Q: The target is a SnoaL-like domain-containing protein, with this sequence: MSDEQQSQDHIALITRFYEAFSRLDAEAMSACYSDDVLFSDPVFGELRGREAGDMWRMLTARAKDFSVRFDNVRADGRSGAAHWVATYLFSQTGRTVVNDIQARFVFRDGKICEHHDSFDLWRWSRQALGAKGLLLGWTPVVQNAIRTQAHKGLKAYRRNA

The starting minibinder has 79 residues: NLQSDEEWEEIKSAVKELVELFRKAQAKMHKKYGVPPPTEEDIKEFAETLLEEAKKMSFEEARKLLEKLYKIYEKYLNA

Folding the sequences together gives this model.
Amino acid sequence: MSDEQQSQDHIALITRFYEAFSRLDAEAMSACYSDDVLFSDPVFGELRGREAGDMWRMLTARAKDFSVRFDNVRADGRSGAAHWVATYLFSQTGRTVVNDIQARFVFRDGKICEHHDSFDLWRWSRQALGAKGLLLGWTPVVQNAIRTQAHKGLKAYRRNA
Amino acid sequence: NLQSDEEWEEIKSAVKELVELFRKAQAKMHKKYGVPPPTEEDIKEFAETLLEEAKKMSFEEARKLLEKLYKIYEKYLNA
Repeated sequence: MSDEQQSQDHIALITRFYEAFSRLDAEAMSACYSDDVLFSDPVFGELRGREAGDMWRMLTARAKDFSVRFDNVRADGRSGAAHWVATYLFSQTGRTVVNDIQARFVFRDGKICEHHDSFDLWRWSRQALGAKGLLLGWTPVVQNAIRTQAHKGLKAYRRNA
Repeated sequence: NLQSDEEWEEIKSAVKELVELFRKAQAKMHKKYGVPPPTEEDIKEFAETLLEEAKKMSFEEARKLLEKLYKIYEKYLNA
């Protein structure tokens, strides 16, 4: 397979992932992943295998006023990247979040085997938690609390799935 | 509206002190953990938001809030 064809196939794979996300179709999102995928982001940390897909199932099932846009999709035979923005209602506070995310991907056998999102957790907390997030959301105590709550939520979701 | 002009000046002075403490705390976080430092726009938003919140409360409520934040930030500076 030519380098150009591999790049096109991987760009299409990233595109399918975000198009599925825009439809809240977590099964189509998970189908883009290898069985042993490694996912990471600032809130959930590292998730492996089915954990990563279960996170997306949980998030899409709970989404309120959700939209996604993505652009700057690029890839070669080994790796890829995209910029994406999620807009949604954070149910705990009723506040709107606009989260600006840089995604990086690693590919294996026509699947995403690594997916690493990066975003500013302080900026997220400023939106989601309001003034409390602005004033304290940069602190390790608050960020660890956010991470702990997210892990508890995912664990509970996976137990009842 | 909920404070005299003199009380408001005291709140603004306390916010300026808290902004400087925030800068020091962020520099420590950067040095210790590699956390990117806040931009000047972030600092401006921090100060403006704090002043806006203080306007919504009585002078005593605002003073208590600023004291709490000062103690929290000071704890990070001394940790």

Where does it sit?

A: Its three helices face a site that includes the target's Trp122, Trp138 and Leu134 to Leu136, bordered by Arg123 and Arg126. Residues numbered above 79 are always the target's, and the others named here are the binder's. All structures and effects on binding are computed, not measured. Each step is compared with the baseline, the best design so far.

Q: Would changing Glu45 to Trp loosen the binder's grip?

A: Yes, its predicted grip loosens. Glu45, on helix 2, forms a salt bridge with the target's Arg126, which a neutral indole cannot replace. The variant has no reliable placement on the target.

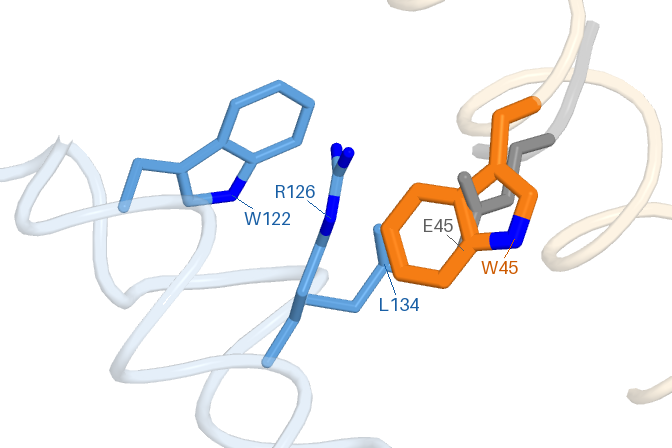
Glu45 to Trp, old side chain gray and new orange, with target Trp122, Arg126 and Leu134 in blue. The close-ups each come from a single predicted structure, whose polar contacts are dashed; some don't hold up in repeat predictions, and the text doesn't count them.

Q: What does Tyr73 to Gln do to complex formation?

A: It is predicted to change little. This helix 3 position loses its hydrogen bond to the target's Leu135 backbone but still touches Trp138. Other contacts are traded, perhaps evenly: Ala25 and Met29 leave Trp138 as Ile72 reaches it. Tyr73 stays.

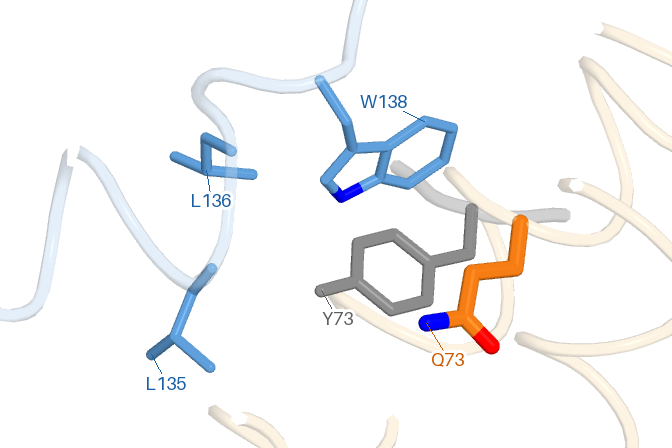
Tyr73 to Gln, with target Leu135, Leu136 and Trp138.

Q: Good or bad for binding: Leu50 to Gln?

A: Bad, in the prediction. Leu50 on helix 2 rests against the target's Leu135, and a polar amide probably suits that greasy contact poorly. How the variant sits is uncertain.

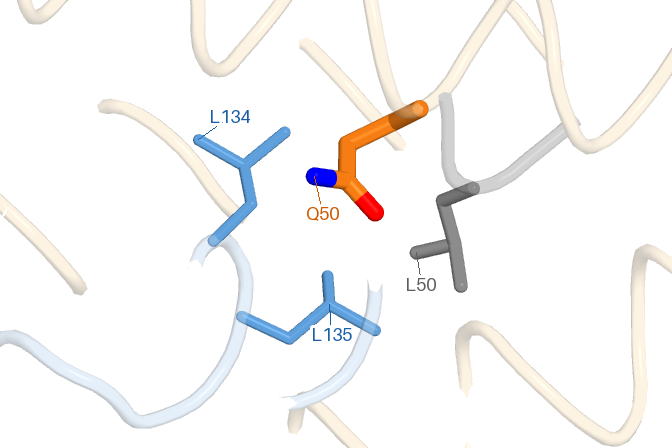
Leu50 to Gln, with target Leu134 and Leu135.

Q: Would Tyr33 to Asn cost any grip?

A: No, the modelled grip stays about the same. Neither side chain keeps a lasting target contact from this helix 1 position, and the baseline is unchanged.

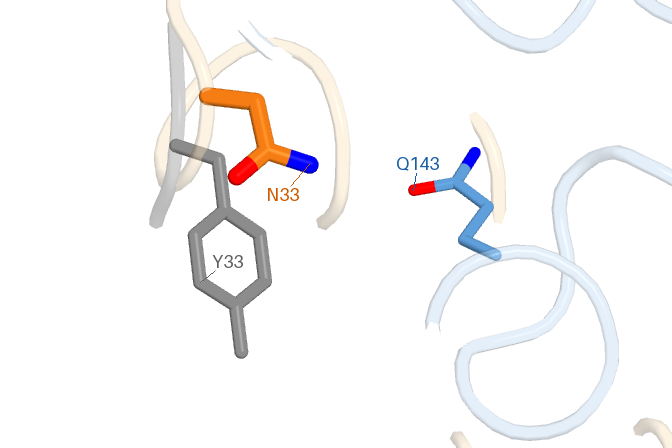
Tyr33 to Asn near target Gln143, with the old binder overlaid on the new pose.

Q: How does Thr49 to Tyr affect complex formation?

A: It is expected to leave it much as it is. On helix 2, threonine touches the target's Leu134, while tyrosine also reaches Ala131 and Leu135. The wider contact brings no clear benefit, so Thr49 stays.

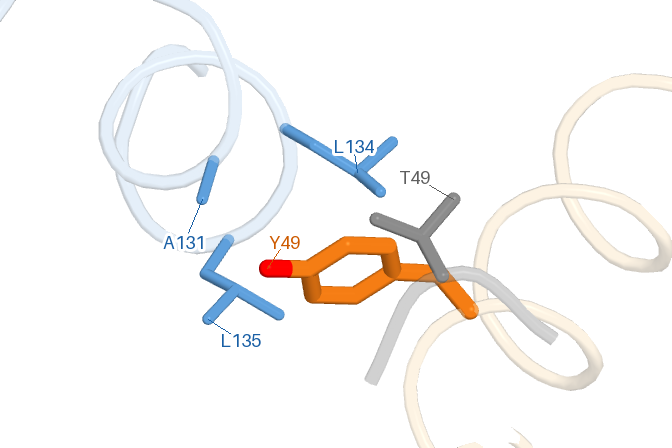
Thr49 to Tyr, with target Ala131, Leu134 and Leu135.

Q: Is Ala25 to Met good or bad?

A: Bad for predicted binding. Ala25 on helix 1 lies against the target's Trp138, possibly with little room for anything longer. The variant cannot be placed with confidence, so crowding is only an inference.

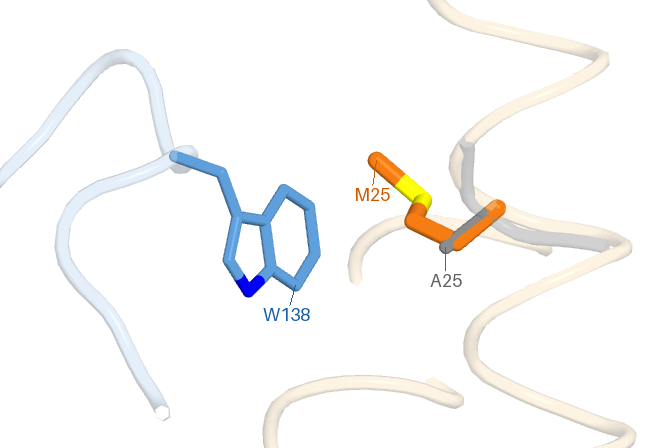
Ala25 to Met near target Trp138, with the variant overlaid on the earlier design's pose.

Q: Would the binder lose grip with Tyr33 to Gln?

A: No, its grip is predicted to tighten. Glutamine hydrogen-bonds to the target's Gln143, where tyrosine has no steady partner. It is one methylene longer than asparagine, which may give its amide the necessary reach. Gln33 enters the baseline.

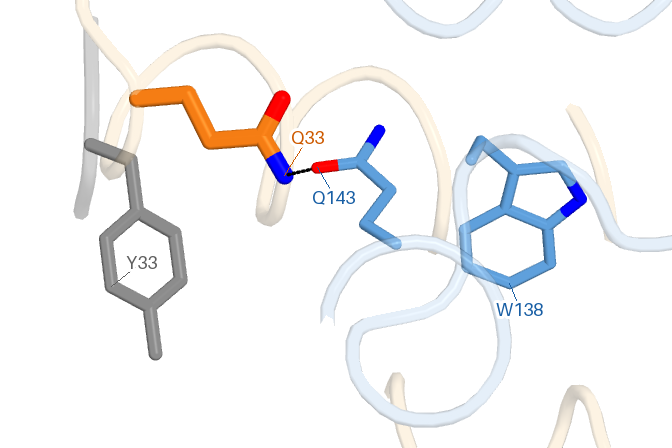
Tyr33 to Gln near target Trp138 and Gln143, with the old binder overlaid on the new pose.

Q: What is the forecast for Val35 to Ala?

A: Complex formation is predicted to be disfavoured. Val35, in the loop after helix 1, grazes the target's Phe119. Alanine loses that touch, and Leu69 separates from the target's Leu136. So faint a local contact hardly explains the result alone.

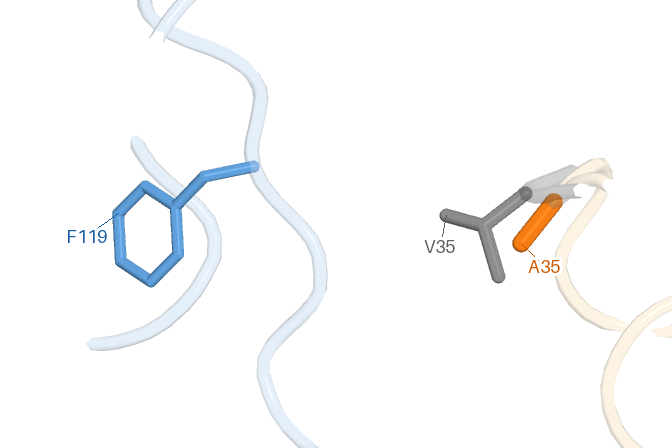
Val35 to Ala, with target Phe119.

Q: Good or bad: Phe22 to Leu?

A: Bad, as modelled. From helix 1, phenylalanine spans the target's Trp122 and Trp138, while the smaller leucine reaches only Trp138. Asp42 also leaves Trp122 and comes near the target's similarly charged Asp120, which may add to the cost.

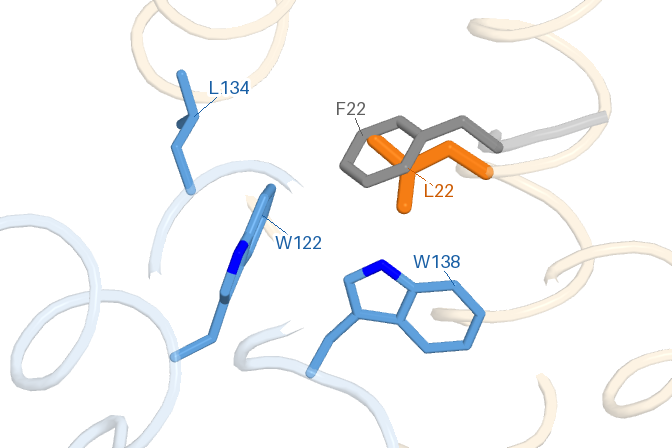
Phe22 to Leu, with target Trp122, Leu134 and Trp138.

Q: Would Val35 to Asn weaken the grip?

A: No, the computed grip strengthens. Asparagine merely brushes the target's Asp120 instead of Phe119. Elsewhere, Gln33 gains a hydrogen bond to the Trp138 backbone and Thr49 meets Ala131, though Leu69 leaves Leu135. Asparagine may favour a loop shape that valine and alanine do not. Asn35 is carried forward.

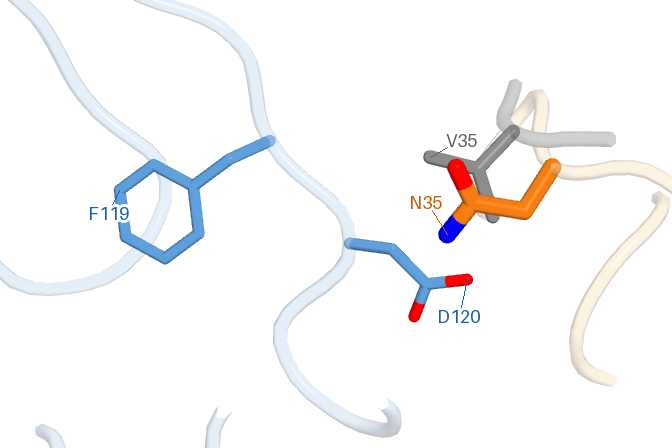
Val35 to Asn, with target Phe119 and Asp120.

Q: On this baseline, how does Glu45 to Trp affect complex formation?

A: It is again predicted to be disfavoured. Tryptophan lies against the target's Arg126 and Leu134, but gives up the salt bridge. Touching the arginine seems a poor substitute for pairing with its charge.

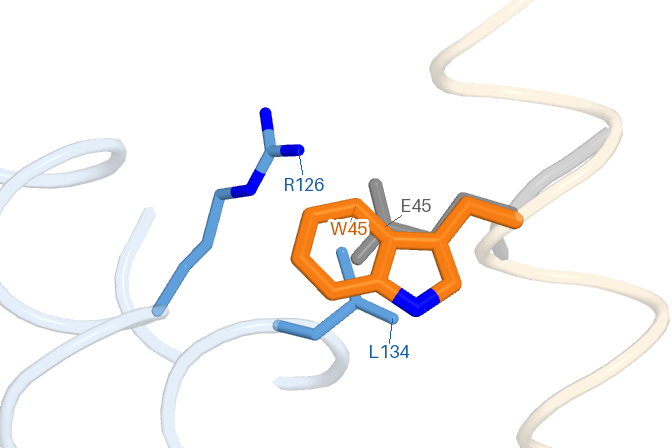
Glu45 to Trp, with target Arg126 and Leu134.

Q: Is Gln26 to Glu good or bad for binding?

A: Very bad, by prediction. Either residue on helix 1 touches the target's Trp122 and Trp138, but Gln33 loses its bond to the Trp138 backbone. Partly burying a carboxylate against these rings probably also costs it favourable contact with water.

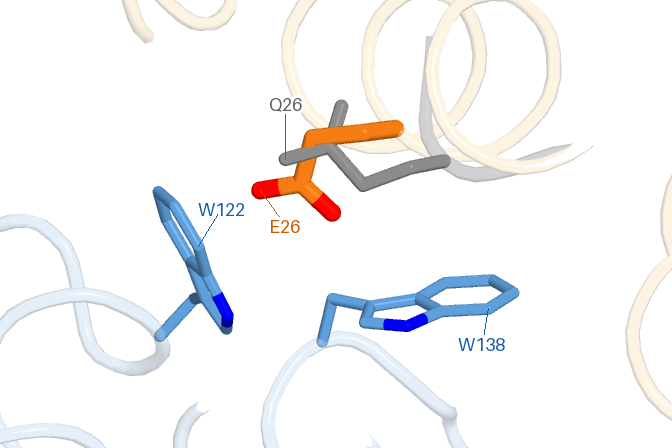
Gln26 to Glu, with target Trp122 and Trp138.

Q: Would Tyr76 to Phe loosen the grip?

A: Yes, the predicted loss is large. The helix 3 ring still meets the target's Trp138 and Pro140 but leaves Thr139, and Gln33 again loses its backbone bond. The missing hydroxyl may help seat the binder. Tyr76 bonds to the Val141 backbone in the starting design, though not in this baseline, so that explanation is tentative.

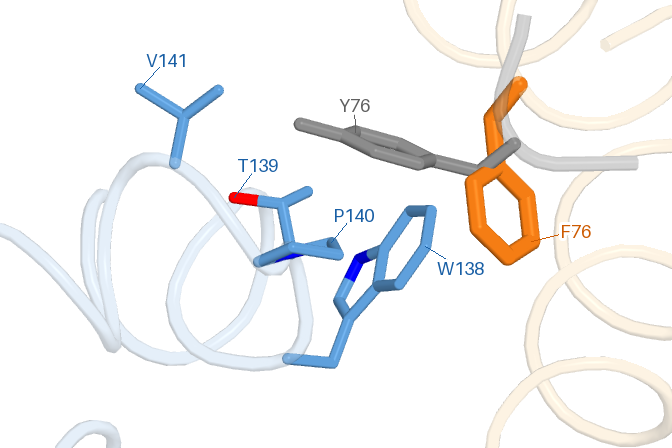
Tyr76 to Phe, with target Trp138, Thr139, Pro140 and Val141.

Q: What follows for the complex from Tyr73 to Val?

A: Its formation is expected to be less favourable. Valine touches the target's Trp138 but cannot bond to the Leu135 backbone. Ala25 and Met29 leave Trp138 as Ile72 meets it, and Gln26 leaves Trp122. Glutamine loses the same bond harmlessly on the earlier baseline, so valine's short, branched shape may matter more.

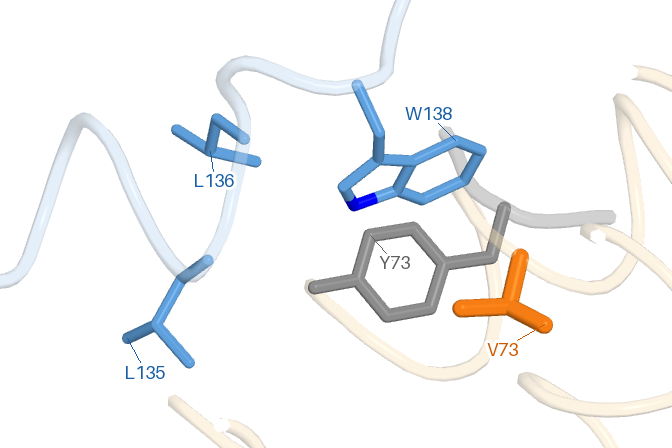
Tyr73 to Val, with target Leu135, Leu136 and Trp138.

Q: Good or bad: His30 to Arg?

A: Good for predicted binding. Arginine keeps this helix 1 position's contact with the target's Trp122 and adds a salt bridge to Asp120. That apparently outweighs its closeness to the positive Arg123. Arg30 joins the baseline.

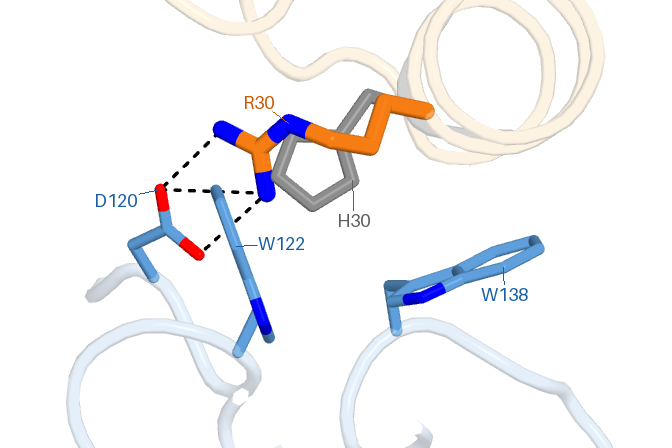
His30 to Arg, with target Asp120, Trp122 and Trp138.

Q: Would the binder lose grip with Gln26 to Ser?

A: No, its modelled grip tightens. Serine keeps the target's Trp138 and releases Trp122, which the binder's Pro38 now touches. A small neutral residue may let the loop settle closer, without glutamate's charge penalty. Ser26 is kept.

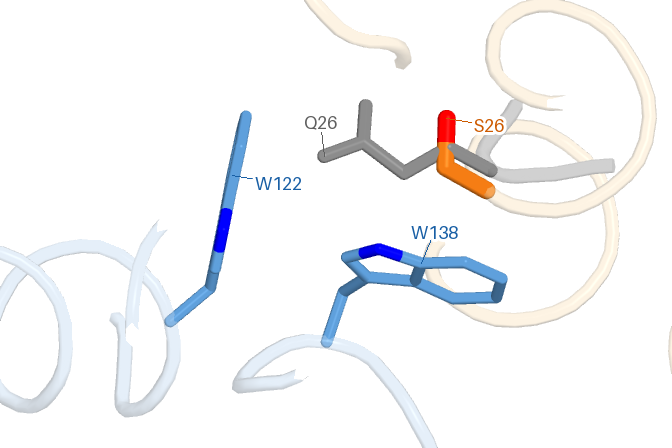
Gln26 to Ser, with target Trp122 and Trp138.

Q: What does Pro38 to Trp do to complex formation?

A: It is predicted to hinder it. In the loop, tryptophan reaches the target's Trp138 as well as Trp122, and Asn35 settles against Asp120. However, Phe22 and Arg30 lose Trp122, and Ala25 loses Trp138. The bulky ring appears to displace useful packing.

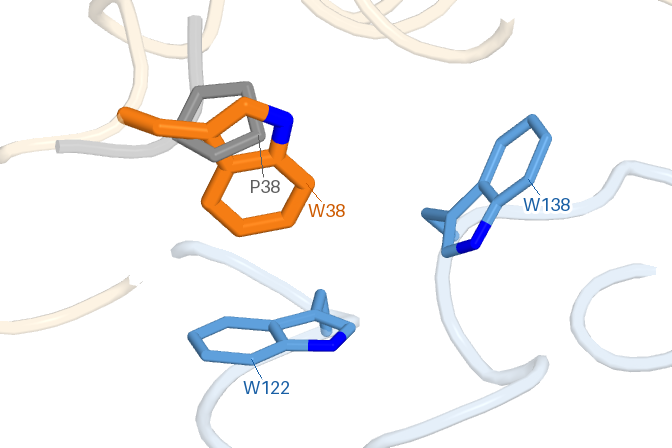
Pro38 to Trp, with target Trp122 and Trp138.

Q: Is Asp42 to Trp good or bad?

A: Bad, as computed. This helix 2 position still touches the target's Trp122 but loses its salt bridges to Arg123 and Arg126, the likeliest cause. Tyr76 also loses the bond to the Val141 backbone that it has in this baseline.

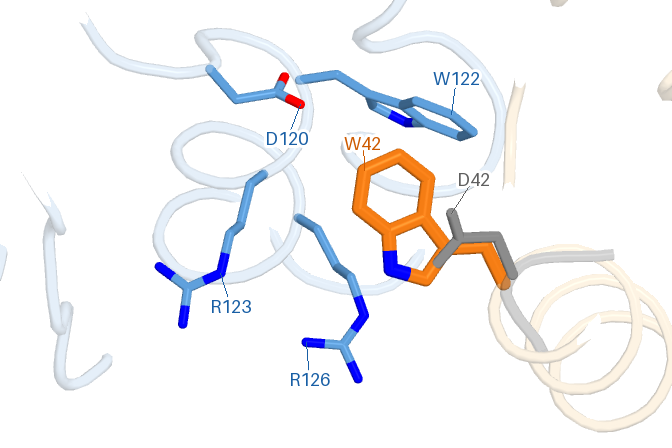
Asp42 to Trp, with target Asp120, Trp122, Arg123 and Arg126.

Q: Which design comes out best across these steps?

A: The one with the mutations Gln26 to Ser, His30 to Arg, Tyr33 to Gln and Val35 to Asn. It is predicted to bind far better than the start, with a confidently modelled interface. Its sequence is: NLQSDEEWEEIKSAVKELVELFRKASAKMRKKQGNPPPTEEDIKEFAETLLEEAKKMSFEEARKLLEKLYKIYEKYLNA

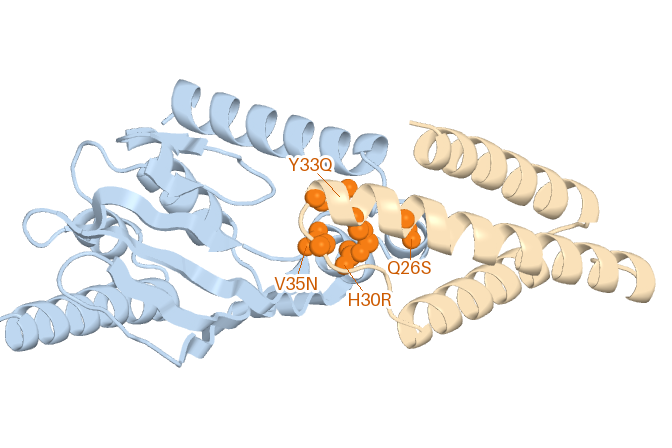
The final complex, target pale blue and binder pale orange, with side chains that differ from the start as orange spheres.

Q: What does this target want from a binder?

A: The predictions favour a close fit around the target's Trp122 and Trp138: an aromatic Phe22, small residues at 25 and 26, Met29 and a compact Pro38. Hydrophobic Phe46, Leu50, Leu69 and Ile72 cover the target's Leu135 and Leu136.

Around that core, they favour acids at 42 and 45 facing the target's arginines, and Arg30 facing Asp120. Gln33 and Tyr76 offer hydrogen bonds to the target's backbone, while Asn35 seems to help indirectly. Position 73 tolerates glutamine, and 49 tolerates tyrosine.

They argue against extra bulk at 25 or 38, a negative charge at 26, a polar amide at 50, and tryptophan in place of either acid. They also disfavour trimming Phe22 to leucine, position 35 to alanine or Tyr73 to valine, and especially removing the hydroxyl of Tyr76.